# Reading a nanobody interface: a target from Eubacteriales

Target, a DUF7768 domain-containing protein from Eubacteriales: MKRPWAYVCATNDTNSKTLRGYCRTIFQCGYVPVCPRLQDGQFIVLENPDERHAFNEILRDKLLRCTVLVVCGKHSDATTNAEVGLAKKYSKVLTTLDGVLQAAEKGEILTD
Starting binder, a nanobody: EVQLVESGGGLVQAGGSLRLSCVASGIGADLKYMAWYRQPPGNERDWVATIIGEKIKYADSVKGRFTVSRDNAKNTLYLQMNSLEPEDTATYYCWDLRNAIWGQGTLVTVSS

Structure prediction before any mutation:
């Protein structure tokens, strides 16, 4: 059975160790974690406007390919607000780390 | 604010045992969604175990040797480590999956 793809939505100031922790939690709950900042951000130079534009397009494309968006952490910023907006616009399952953990406790996967 | 404090690390000979503690404190602190990680000297932080409610999963490298338990009255998570090997040498951290909080770590050194 294929794991649904879950976008890792976190504030810009979330460090890589914390992002890896979120990804591990989401993976252990039965999803494929998608975190472009942790994955694609390793080789993209965001100070270059063309590369920043490409990264934003990659991020948006990967988000839209996910069925679930998981809001991680207690805080929001302009980035998380925009990503939540996209998830609502395209009818993605919108949840939190607490939501995926509660579902996992019951042996469930959150899907549309 | 939730805080996590690990203790119980030290020097132990190969084949020996050690029990680590992680005390959770602060408003909203509980032990429902927790993890143990370890960071060997000069290496990245590695996953050891994850606790999701009543379900506990272990990394293959520690299965059968390490056991997680908790004492909710003391708000303390335990990691019982048996049959220790030099490869278990690391700083051990507890992690709160819901609140995204790390402890400060406790050093375990296993000598041959």
């Amino acid at each position: 059975m294929k794991r649904p793809w879950a976008y890792v939505c976190a504030t810009n100031d979330t460090n890589s160790k914390t992002l890896r922790g979120y990804c591990r939690t989401i993976f252990q709950c039965g999803y494929v974690p998608v975190c472009p900042r942790l994955q694609d951000g390793q080789f993209i130079v965001l100070e270059n406007p063309d590369e920043r534009h490409a990264f934003n397009e990659i991020l948006r494309d990967k988000l839209l390919r996910c069925t679930v968006l998981v809001v991680c952490g207690k805080h929001s910023d302009a980035t998380t607000n925009a990503e939540v907006g996209l998830a609502k616009k395209y009818s993605k399952v919108l949840t939190t780390l607490d939501g995926v953990l509660q579902a996992a406790e019951k042996g469930e996967i959150l899907t549309d | 604010e939730v805080q996590l404090v690990e203790s119980g690390g030290g020097l132990v000979q190969a084949g020996g045992s050690l029990r680590l503690s992680c005390v959770a404190s602060g408003i909203g602190a509980d032990l429902k969604y927790m993890a143990w990680y370890r960071q060997p000297p000069g290496n990245e932080r590695d996953w050891v175990a994850t606790i999701i409610g009543e379900k506990i999963k272990y990394a293959d490298s520690v299965k059968g040797r390490f056991t997680v338990s908790r004492d909710n009255a003391k708000n303390t998570l335990y990691l019982q480590m048996n049959s220790l090997e030099p490869e278990d040498t690391a700083t051990y951290y507890c992690w709160d999956l819901r609140n995204a909080i790390w402890g400060q770590g406790t050093l375990v050194t296993v000598s041959s």

Residues are numbered sequentially along each chain. Every mutation is in the binder. Structures and outcomes alike are computed, not measured, so read each binding effect as a prediction.

The modelled site is built mostly from target helices. Target Leu101 offers a greasy patch, flanked by the acidic Asp98 and Glu105. Nearby lie Thr18, Gly21, Tyr22, Arg24, Thr25 and Gln28. In the starting design, binder Lys32 and Arg98 form salt bridges with target Glu105 and Asp98, while binder Tyr33, Ile52 and Leu97 pack against target Leu101. Binder Trp95 and Ala100 rest on target Tyr22.

Each trial changes the working design, the best so far. Mutations are carried forward only when the prediction improves.

## Trial 1: Ile52Thr and Lys55Glu

Problem: Binder Ile52 packs against target Leu101 and Glu105, and Lys55 hydrogen-bonds to the backbone of target Ala104. Does the Ile52Thr, Lys55Glu variant represent an improvement in binding to the target?

Solution: No, a large predicted regression. Neither new side chain is placed with confidence. Thr is smaller and more polar than Ile, and Glu brings negative charge near target Glu105; either could plausibly hurt.

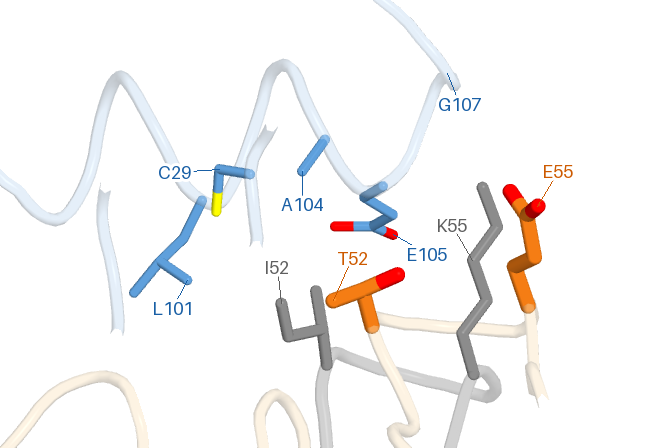
Ile52Thr and Lys55Glu with target Cys29, Leu101, Ala104, Glu105 and Gly107; old side chains are gray, new ones orange and target residues blue. Each close-up shows one of several predicted models, with close polar atoms joined by dashes; some don't hold up in repeat predictions, and the text doesn't count them.

## Trial 2: Lys55Trp and Arg98Lys

Problem: Lys55 still bonds to the backbone of target Ala104, and Arg98 packs on and salt-bridges target Asp98. Does the Lys55Trp, Arg98Lys variant hold on to the target more tightly?

Solution: Seemingly yes; it is predicted to bind better, and both mutations are carried forward. Trp55 only grazes target Gln28, while Lys98 stays against Asp98, perhaps because it keeps the positive charge. Binder Trp102 gains a hydrogen bond to target Thr18. These contacts don't show which mutation helps.

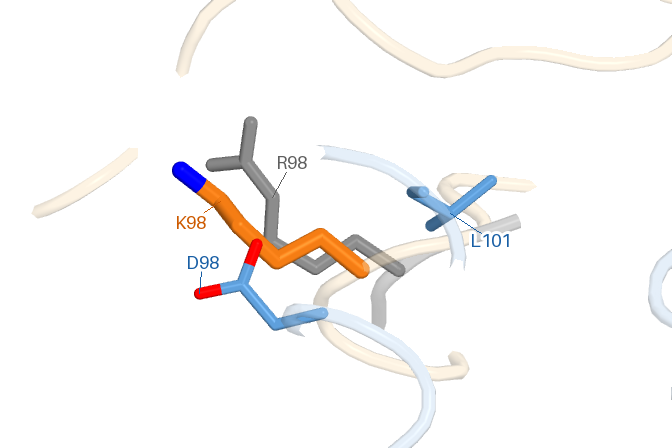
Arg98Lys with target Asp98 and Leu101.

## Trial 3: Ile52Leu and Lys98Arg

Problem: In the working design, Ile52 packs on target Leu101 and Glu105, and Lys98 on target Asp98. What's the likely effect of Ile52Leu with Lys98Arg?

Solution: Likely a large loss in binding, by prediction. Arg98 regains the salt bridge to Asp98 and also reaches target Leu101, but Leu52 merely brushes Ala104 and Glu105. Leu's different shape may suit this spot less well than Ile's, though the pair doesn't isolate it.

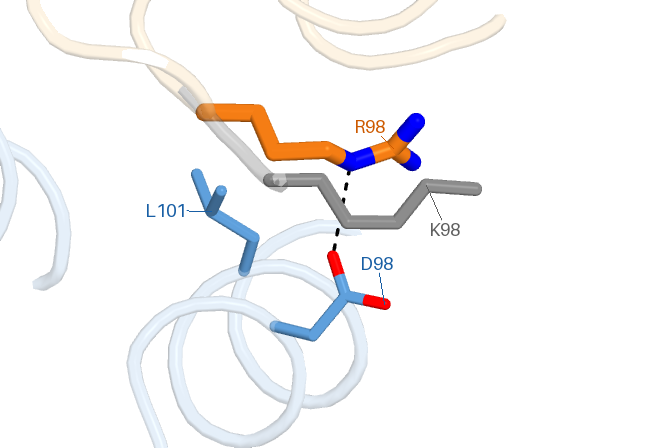
Lys98Arg with target Asp98 and Leu101.

## Trial 4: Lys98Arg and Ala100Ile

Problem: Lys98 packs on target Asp98, and the small Ala100 on target Tyr22. Could Lys98Arg with Ala100Ile weaken the interaction with the target?

Solution: Unlikely; it is predicted to strengthen it, and both mutations are carried forward. Arg98 packs on target Asp98 and Leu101, and Ile100 covers Thr18, Gly21 and Tyr22. Trp55 now hydrogen-bonds to the backbone of target Glu105. The larger hydrophobic side chain at 100 probably contributes, but the two mutations arrive together.

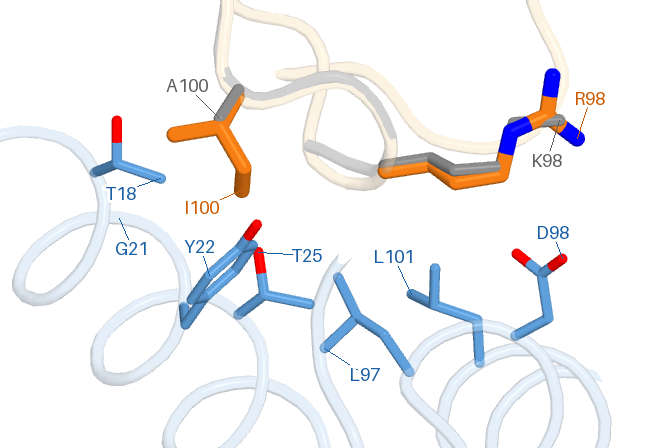
Ala100Ile and Lys98Arg, the old binder laid onto the new pose, with target Thr18, Gly21, Tyr22, Thr25, Leu97, Asp98 and Leu101.

## Trial 5: Gly53Arg and Lys57His

Problem: Gly53 lightly touches target Glu105, and Lys57 lightly touches target Gln28. Does the Gly53Arg, Lys57His variant represent an improvement in binding to the target?

Solution: No, a large predicted regression, even though Arg53 forms a salt bridge with Glu105. His57 has no steady contact, Arg98 no longer packs on target Asp98, and Ile100 leaves Thr18. The new charge pair may come at the expense of contacts elsewhere.

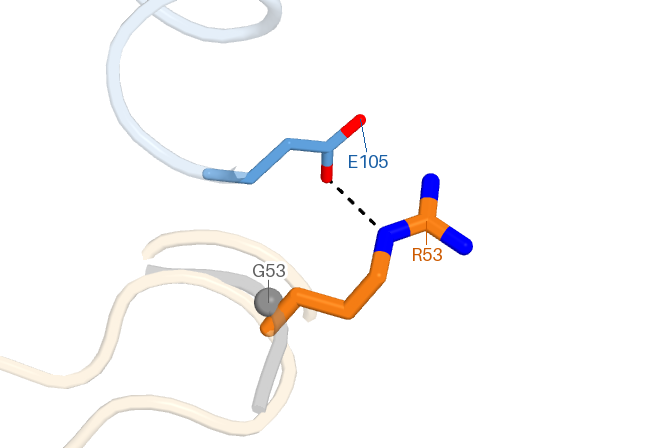
Gly53Arg with target Glu105.

## Trial 6: Trp55Arg and Ile100Val

Problem: Trp55 hydrogen-bonds to the backbone of target Glu105, and Ile100 packs on target Thr18, Gly21 and Tyr22. Does the Trp55Arg, Ile100Val variant hold on to the target more tightly?

Solution: Seemingly not; its predicted grip stays similar, and the working design is unchanged. Arg55 bonds to the backbones of target Glu105 and Lys106 and packs on Gly107. Val100 keeps Gly21 and Tyr22 but drops Thr18, as a smaller side chain might. Gains and losses may roughly cancel.

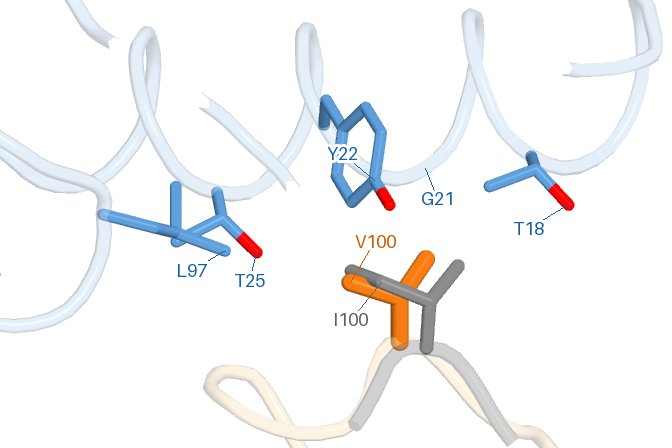
Ile100Val with target Thr18, Gly21, Tyr22, Thr25 and Leu97.

## Trial 7: Tyr33Ile and Arg98Gly

Problem: Tyr33 packs on target Leu101 and hydrogen-bonds to target Glu105; Arg98 packs on target Asp98 and Leu101. What's the likely effect of Tyr33Ile with Arg98Gly?

Solution: Likely a large loss in binding, by prediction. The model is unsure where either new residue sits. Ile's side chain cannot hydrogen-bond, and Gly has neither bulk nor charge to offer, so both changes may cost something.

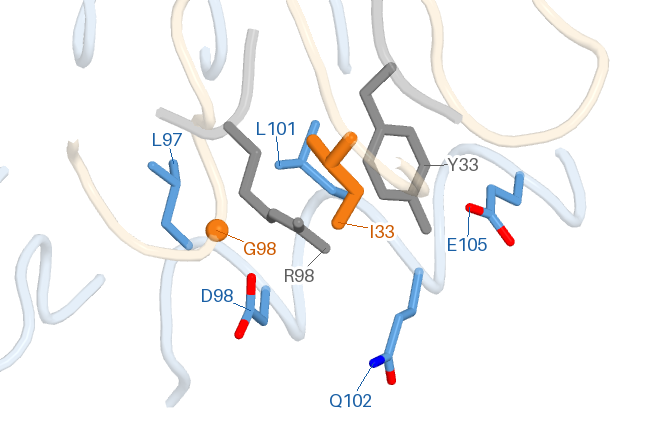
Tyr33Ile and Arg98Gly with target Leu97, Asp98, Leu101, Gln102 and Glu105.

## Trial 8: Ile52Tyr and Leu97Phe

Problem: Ile52 packs on target Ala104 and Glu105. Leu97 packs on target Thr25 and Leu101, and its backbone hydrogen-bonds to Thr25. Could Ile52Tyr with Leu97Phe weaken the interaction with the target?

Solution: Yes, it likely weakens it, and the predicted drop is large. Neither aromatic side chain settles into a reliable position. Both are bulkier than what they replace, so crowding is a reasonable suspicion.

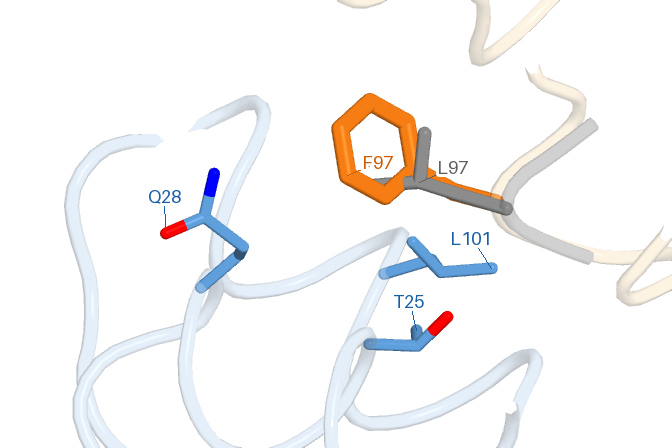
Leu97Phe with target Thr25, Gln28 and Leu101.

## Trial 9: Tyr33Ser and Ile100Arg

Problem: Tyr33 packs on target Leu101 and bonds to target Glu105, while Ile100 covers target Thr18, Gly21 and Tyr22. Does the Tyr33Ser, Ile100Arg variant represent an improvement in binding to the target?

Solution: No, a large predicted regression, with both replacements poorly resolved in the model. Ser lacks Tyr's aromatic ring, and Arg puts a charge where a hydrophobic side chain had packed; both are plausible costs.

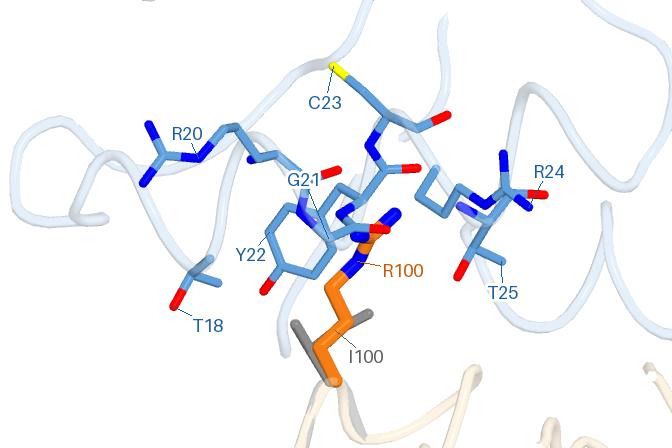
Ile100Arg, the variant laid onto the earlier pose, with target Thr18, Arg20, Gly21, Tyr22, Cys23, Arg24 and Thr25.

## Trial 10: Leu31Thr and Ile100Ala

Problem: Leu31 has no steady contact with the target; Ile100 packs on target Thr18, Gly21 and Tyr22. Does the Leu31Thr, Ile100Ala variant hold on to the target more tightly?

Solution: Seemingly not; its predicted grip loosens greatly. Thr31 remains out of contact, and Ala100 reaches only Tyr22. The lost bulk at 100 is the likelier cause, though Leu31Thr isn't tested alone.

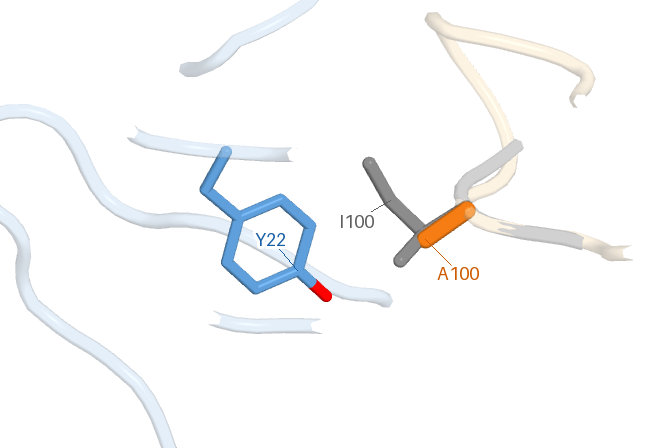
Ile100Ala, the old binder laid onto the new pose, with target Tyr22.

## Trial 11: Leu97Tyr and Arg98Met

Problem: Leu97 packs on target Thr25 and Leu101, and its neighbor Arg98 on target Asp98 and Leu101. What's the likely effect of Leu97Tyr with Arg98Met?

Solution: Likely a large loss in binding, by prediction. Both new side chains lack a dependable placement. Tyr is larger and more polar than Leu, and Met cannot offer Asp98 a positive charge; the pair leaves their shares unknown.

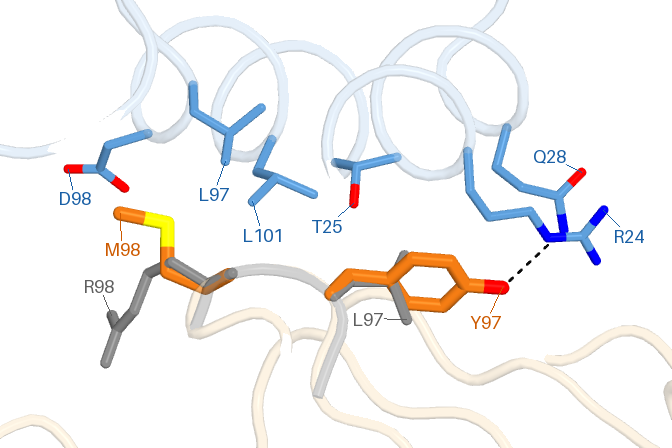
Leu97Tyr and Arg98Met with target Arg24, Thr25, Gln28, Leu97, Asp98 and Leu101.

## Trial 12: Leu97Asp and Arg98Lys

Problem: The same two binder residues change, Leu97 beside target Leu101 and Arg98 beside target Asp98. Could Leu97Asp with Arg98Lys weaken the interaction with the target?

Solution: Yes, it likely weakens it, by a large predicted margin. The model places neither residue confidently. Lys98 featured in an earlier working design, so the charged Asp97, replacing a greasy Leu, is the stronger suspect.

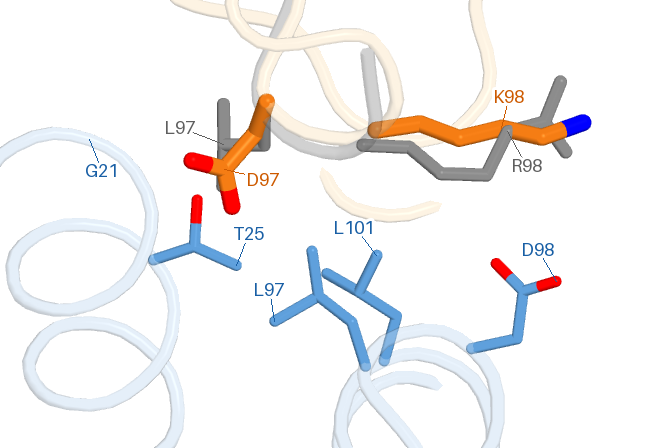
Leu97Asp and Arg98Lys, the variant laid onto the earlier pose, with target Gly21, Thr25, Leu97, Asp98 and Leu101.

## Trial 13: Thr50Tyr and Trp95Phe

Problem: Thr50 hydrogen-bonds to and packs on target Gln28, and Trp95 packs on target Gly21 and Arg24. Does the Thr50Tyr, Trp95Phe variant represent an improvement in binding to the target?

Solution: No, a large predicted regression. Tyr50 keeps packing on Gln28 and bonds to target Arg24 instead, but Phe95 makes only faint contact with Gly21 and Thr25. Trp55 also loses its bond to Glu105. Phe's smaller ring may cover less, though Tyr50 could share the blame.

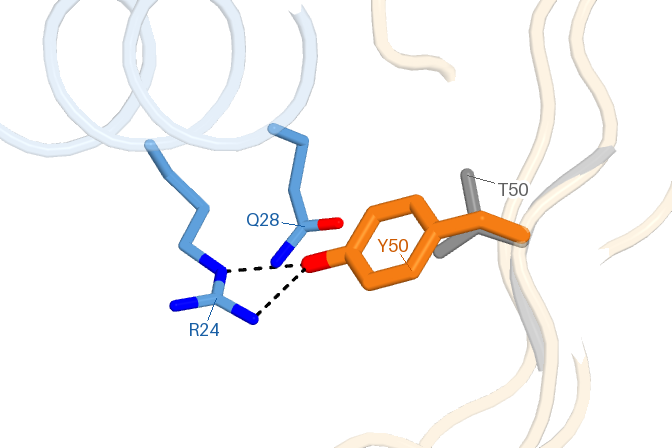
Thr50Tyr with target Arg24 and Gln28.

## Trial 14: Trp95Phe and Ile100Leu

Problem: Trp95 packs on target Gly21 and Arg24, and Ile100 on target Thr18, Gly21 and Tyr22. Does the Trp95Phe, Ile100Leu variant hold on to the target more tightly?

Solution: Seemingly not; its grip is predicted to loosen, plainly but not drastically. Phe95 keeps Arg24 and loses Gly21; Leu100 keeps Gly21 and Tyr22 and loses Thr18. Both stay hydrophobic, which may limit the damage.

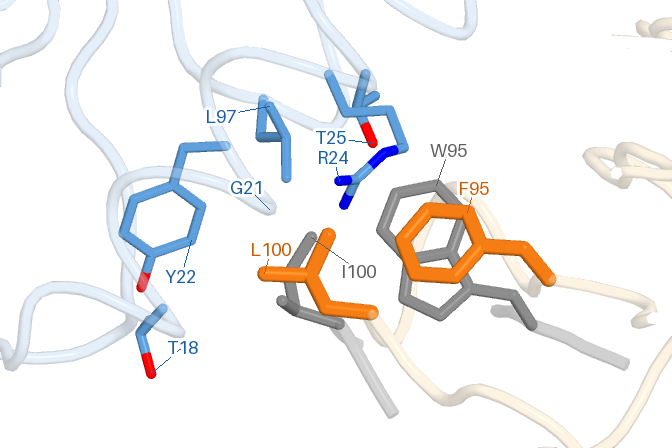
Ile100Leu and Trp95Phe with target Thr18, Gly21, Tyr22, Arg24, Thr25 and Leu97.

## Trial 15: Leu97Ile and Ile100Leu

Problem: Binder Leu97 packs on target Thr25 and Leu101, with a backbone hydrogen bond to Thr25; Ile100 packs on target Thr18, Gly21 and Tyr22. What's the likely effect of Leu97Ile with Ile100Leu?

Solution: Likely a large loss in binding, by prediction. Ile97 still packs on Thr25 and Leu101, and adds the target's own Leu97, but the backbone bond is gone. Leu100 shifts to Tyr22 and Gly73. Similar greasiness evidently isn't enough here; side-chain shape may matter.

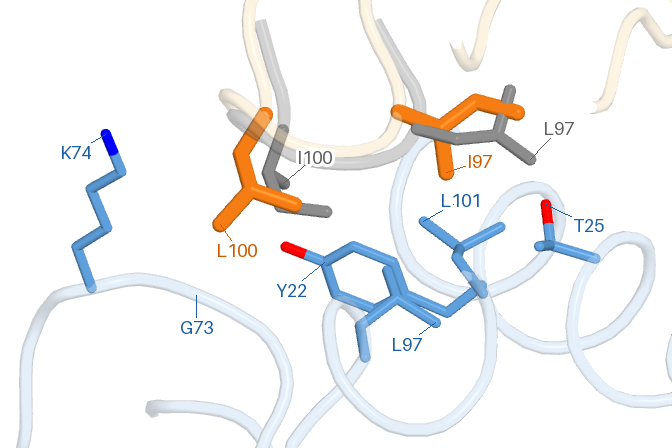
Ile100Leu and Leu97Ile, the old binder laid onto the new pose, with target Tyr22, Thr25, Gly73, Lys74, Leu97 and Leu101.

## Trial 16: Ile52Tyr and Ile100Glu

Problem: Ile52 packs on target Ala104 and Glu105, and Ile100 on target Thr18, Gly21 and Tyr22. Could Ile52Tyr with Ile100Glu weaken the interaction with the target?

Solution: Yes, it likely weakens it, with a large predicted drop. Neither side chain has a trustworthy position. Glu100 places a charge where Ile had packed, and Tyr52 is much bulkier than Ile; either may be at fault.

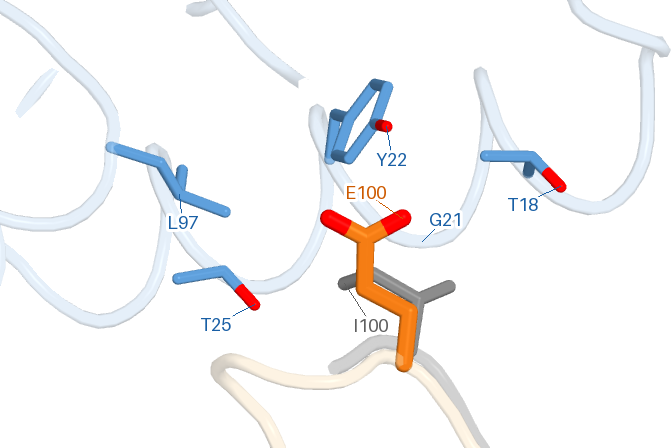
Ile100Glu, the variant laid onto the earlier pose, with target Thr18, Gly21, Tyr22, Thr25 and Leu97.

## Trial 17: Tyr33Val and Arg98Tyr

Problem: Tyr33 packs on target Leu101 and bonds to target Glu105, and Arg98 packs on target Asp98 and Leu101. Does the Tyr33Val, Arg98Tyr variant represent an improvement in binding to the target?

Solution: No, a large predicted regression, and the new residues' positions are uncertain. Val gives up Tyr's ring and hydroxyl, while Tyr98 gives up Arg's positive charge beside Asp98. Both losses are plausible causes.

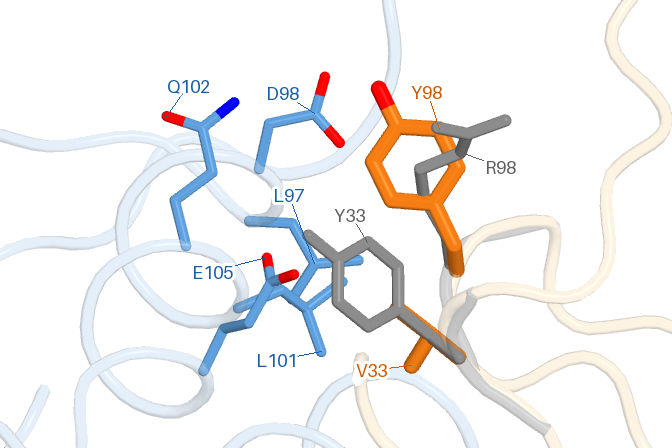
Arg98Tyr and Tyr33Val, the variant laid onto the earlier pose, with target Leu97, Asp98, Leu101, Gln102 and Glu105.

## Trial 18: Asp30Ser and Leu31Val

Problem: Neither Asp30 nor Leu31 has a steady contact with the target. Does the Asp30Ser, Leu31Val variant hold on to the target more tightly?

Solution: Seemingly yes; it is predicted to bind better, and both mutations are carried forward. Ser30 and Val31 still don't touch the target, though nearby Lys32 now packs on target Glu105. Removing Asp30's negative charge might favor that pairing, but the contacts don't really explain the gain.

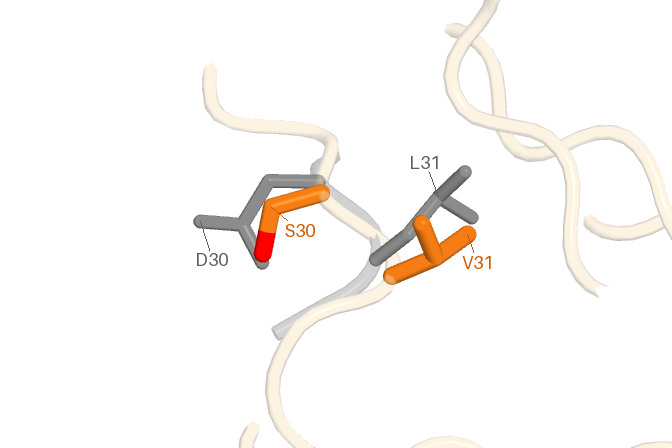
Asp30Ser and Leu31Val, with no target residue close enough to be drawn.

## The final design

The last working design is the overall best, predicted to bind far better than the start. It carries Asp30Ser, Leu31Val, Lys55Trp and Ala100Ile; position 98 is back to its original Arg. The modelled interface is held with moderate confidence.

Final binder: EVQLVESGGGLVQAGGSLRLSCVASGIGASVKYMAWYRQPPGNERDWVATIIGEWIKYADSVKGRFTVSRDNAKNTLYLQMNSLEPEDTATYYCWDLRNIIWGQGTLVTVSS

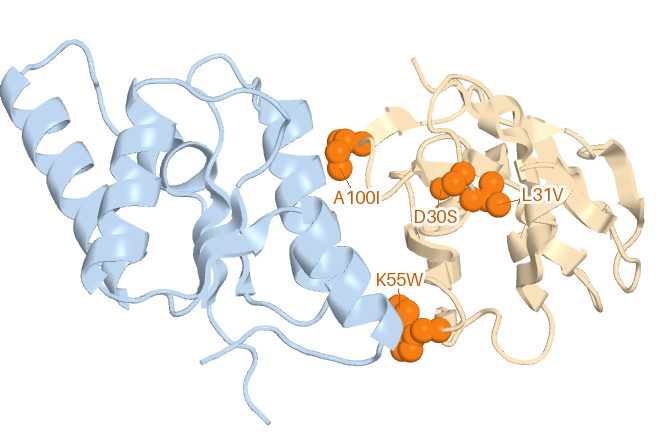
The whole final complex, target pale blue and binder pale orange, with side chains that differ from the start as orange spheres.

## What this target wants from a binder

The predictions favor a hydrophobic core edged with positive charge. Around target Leu101 and Glu105, they favor Tyr33, which combines an aromatic ring with a hydrogen bond, and Ile52; every replacement tried at either position falls in a losing pair. Leu97 looks equally particular: Phe, Tyr, Asp and Ile all appear in large losses.

At position 100, a mid-sized branched hydrophobic side chain suits target Tyr22 and its neighbors. Ile is favored and Val looks tolerable, while Ala, Leu and charged residues sit in losing pairs. Trp95 is favored over Phe.

Opposite target Asp98, position 98 favors a positive charge: Arg, with Lys workable in one context. Lys32 plays a similar part near target Glu105. Yet added charge is no guarantee, as Gly53Arg shows alongside Lys57His. Position 55 accepts Trp and perhaps Arg; Glu appears only in a losing pair.

Avoid negative charge near the acidic residues, charge in the greasy patches, and bulk at 52 or 97. Nearly all these mutations were tried in pairs, so the lesson for any single position stays tentative.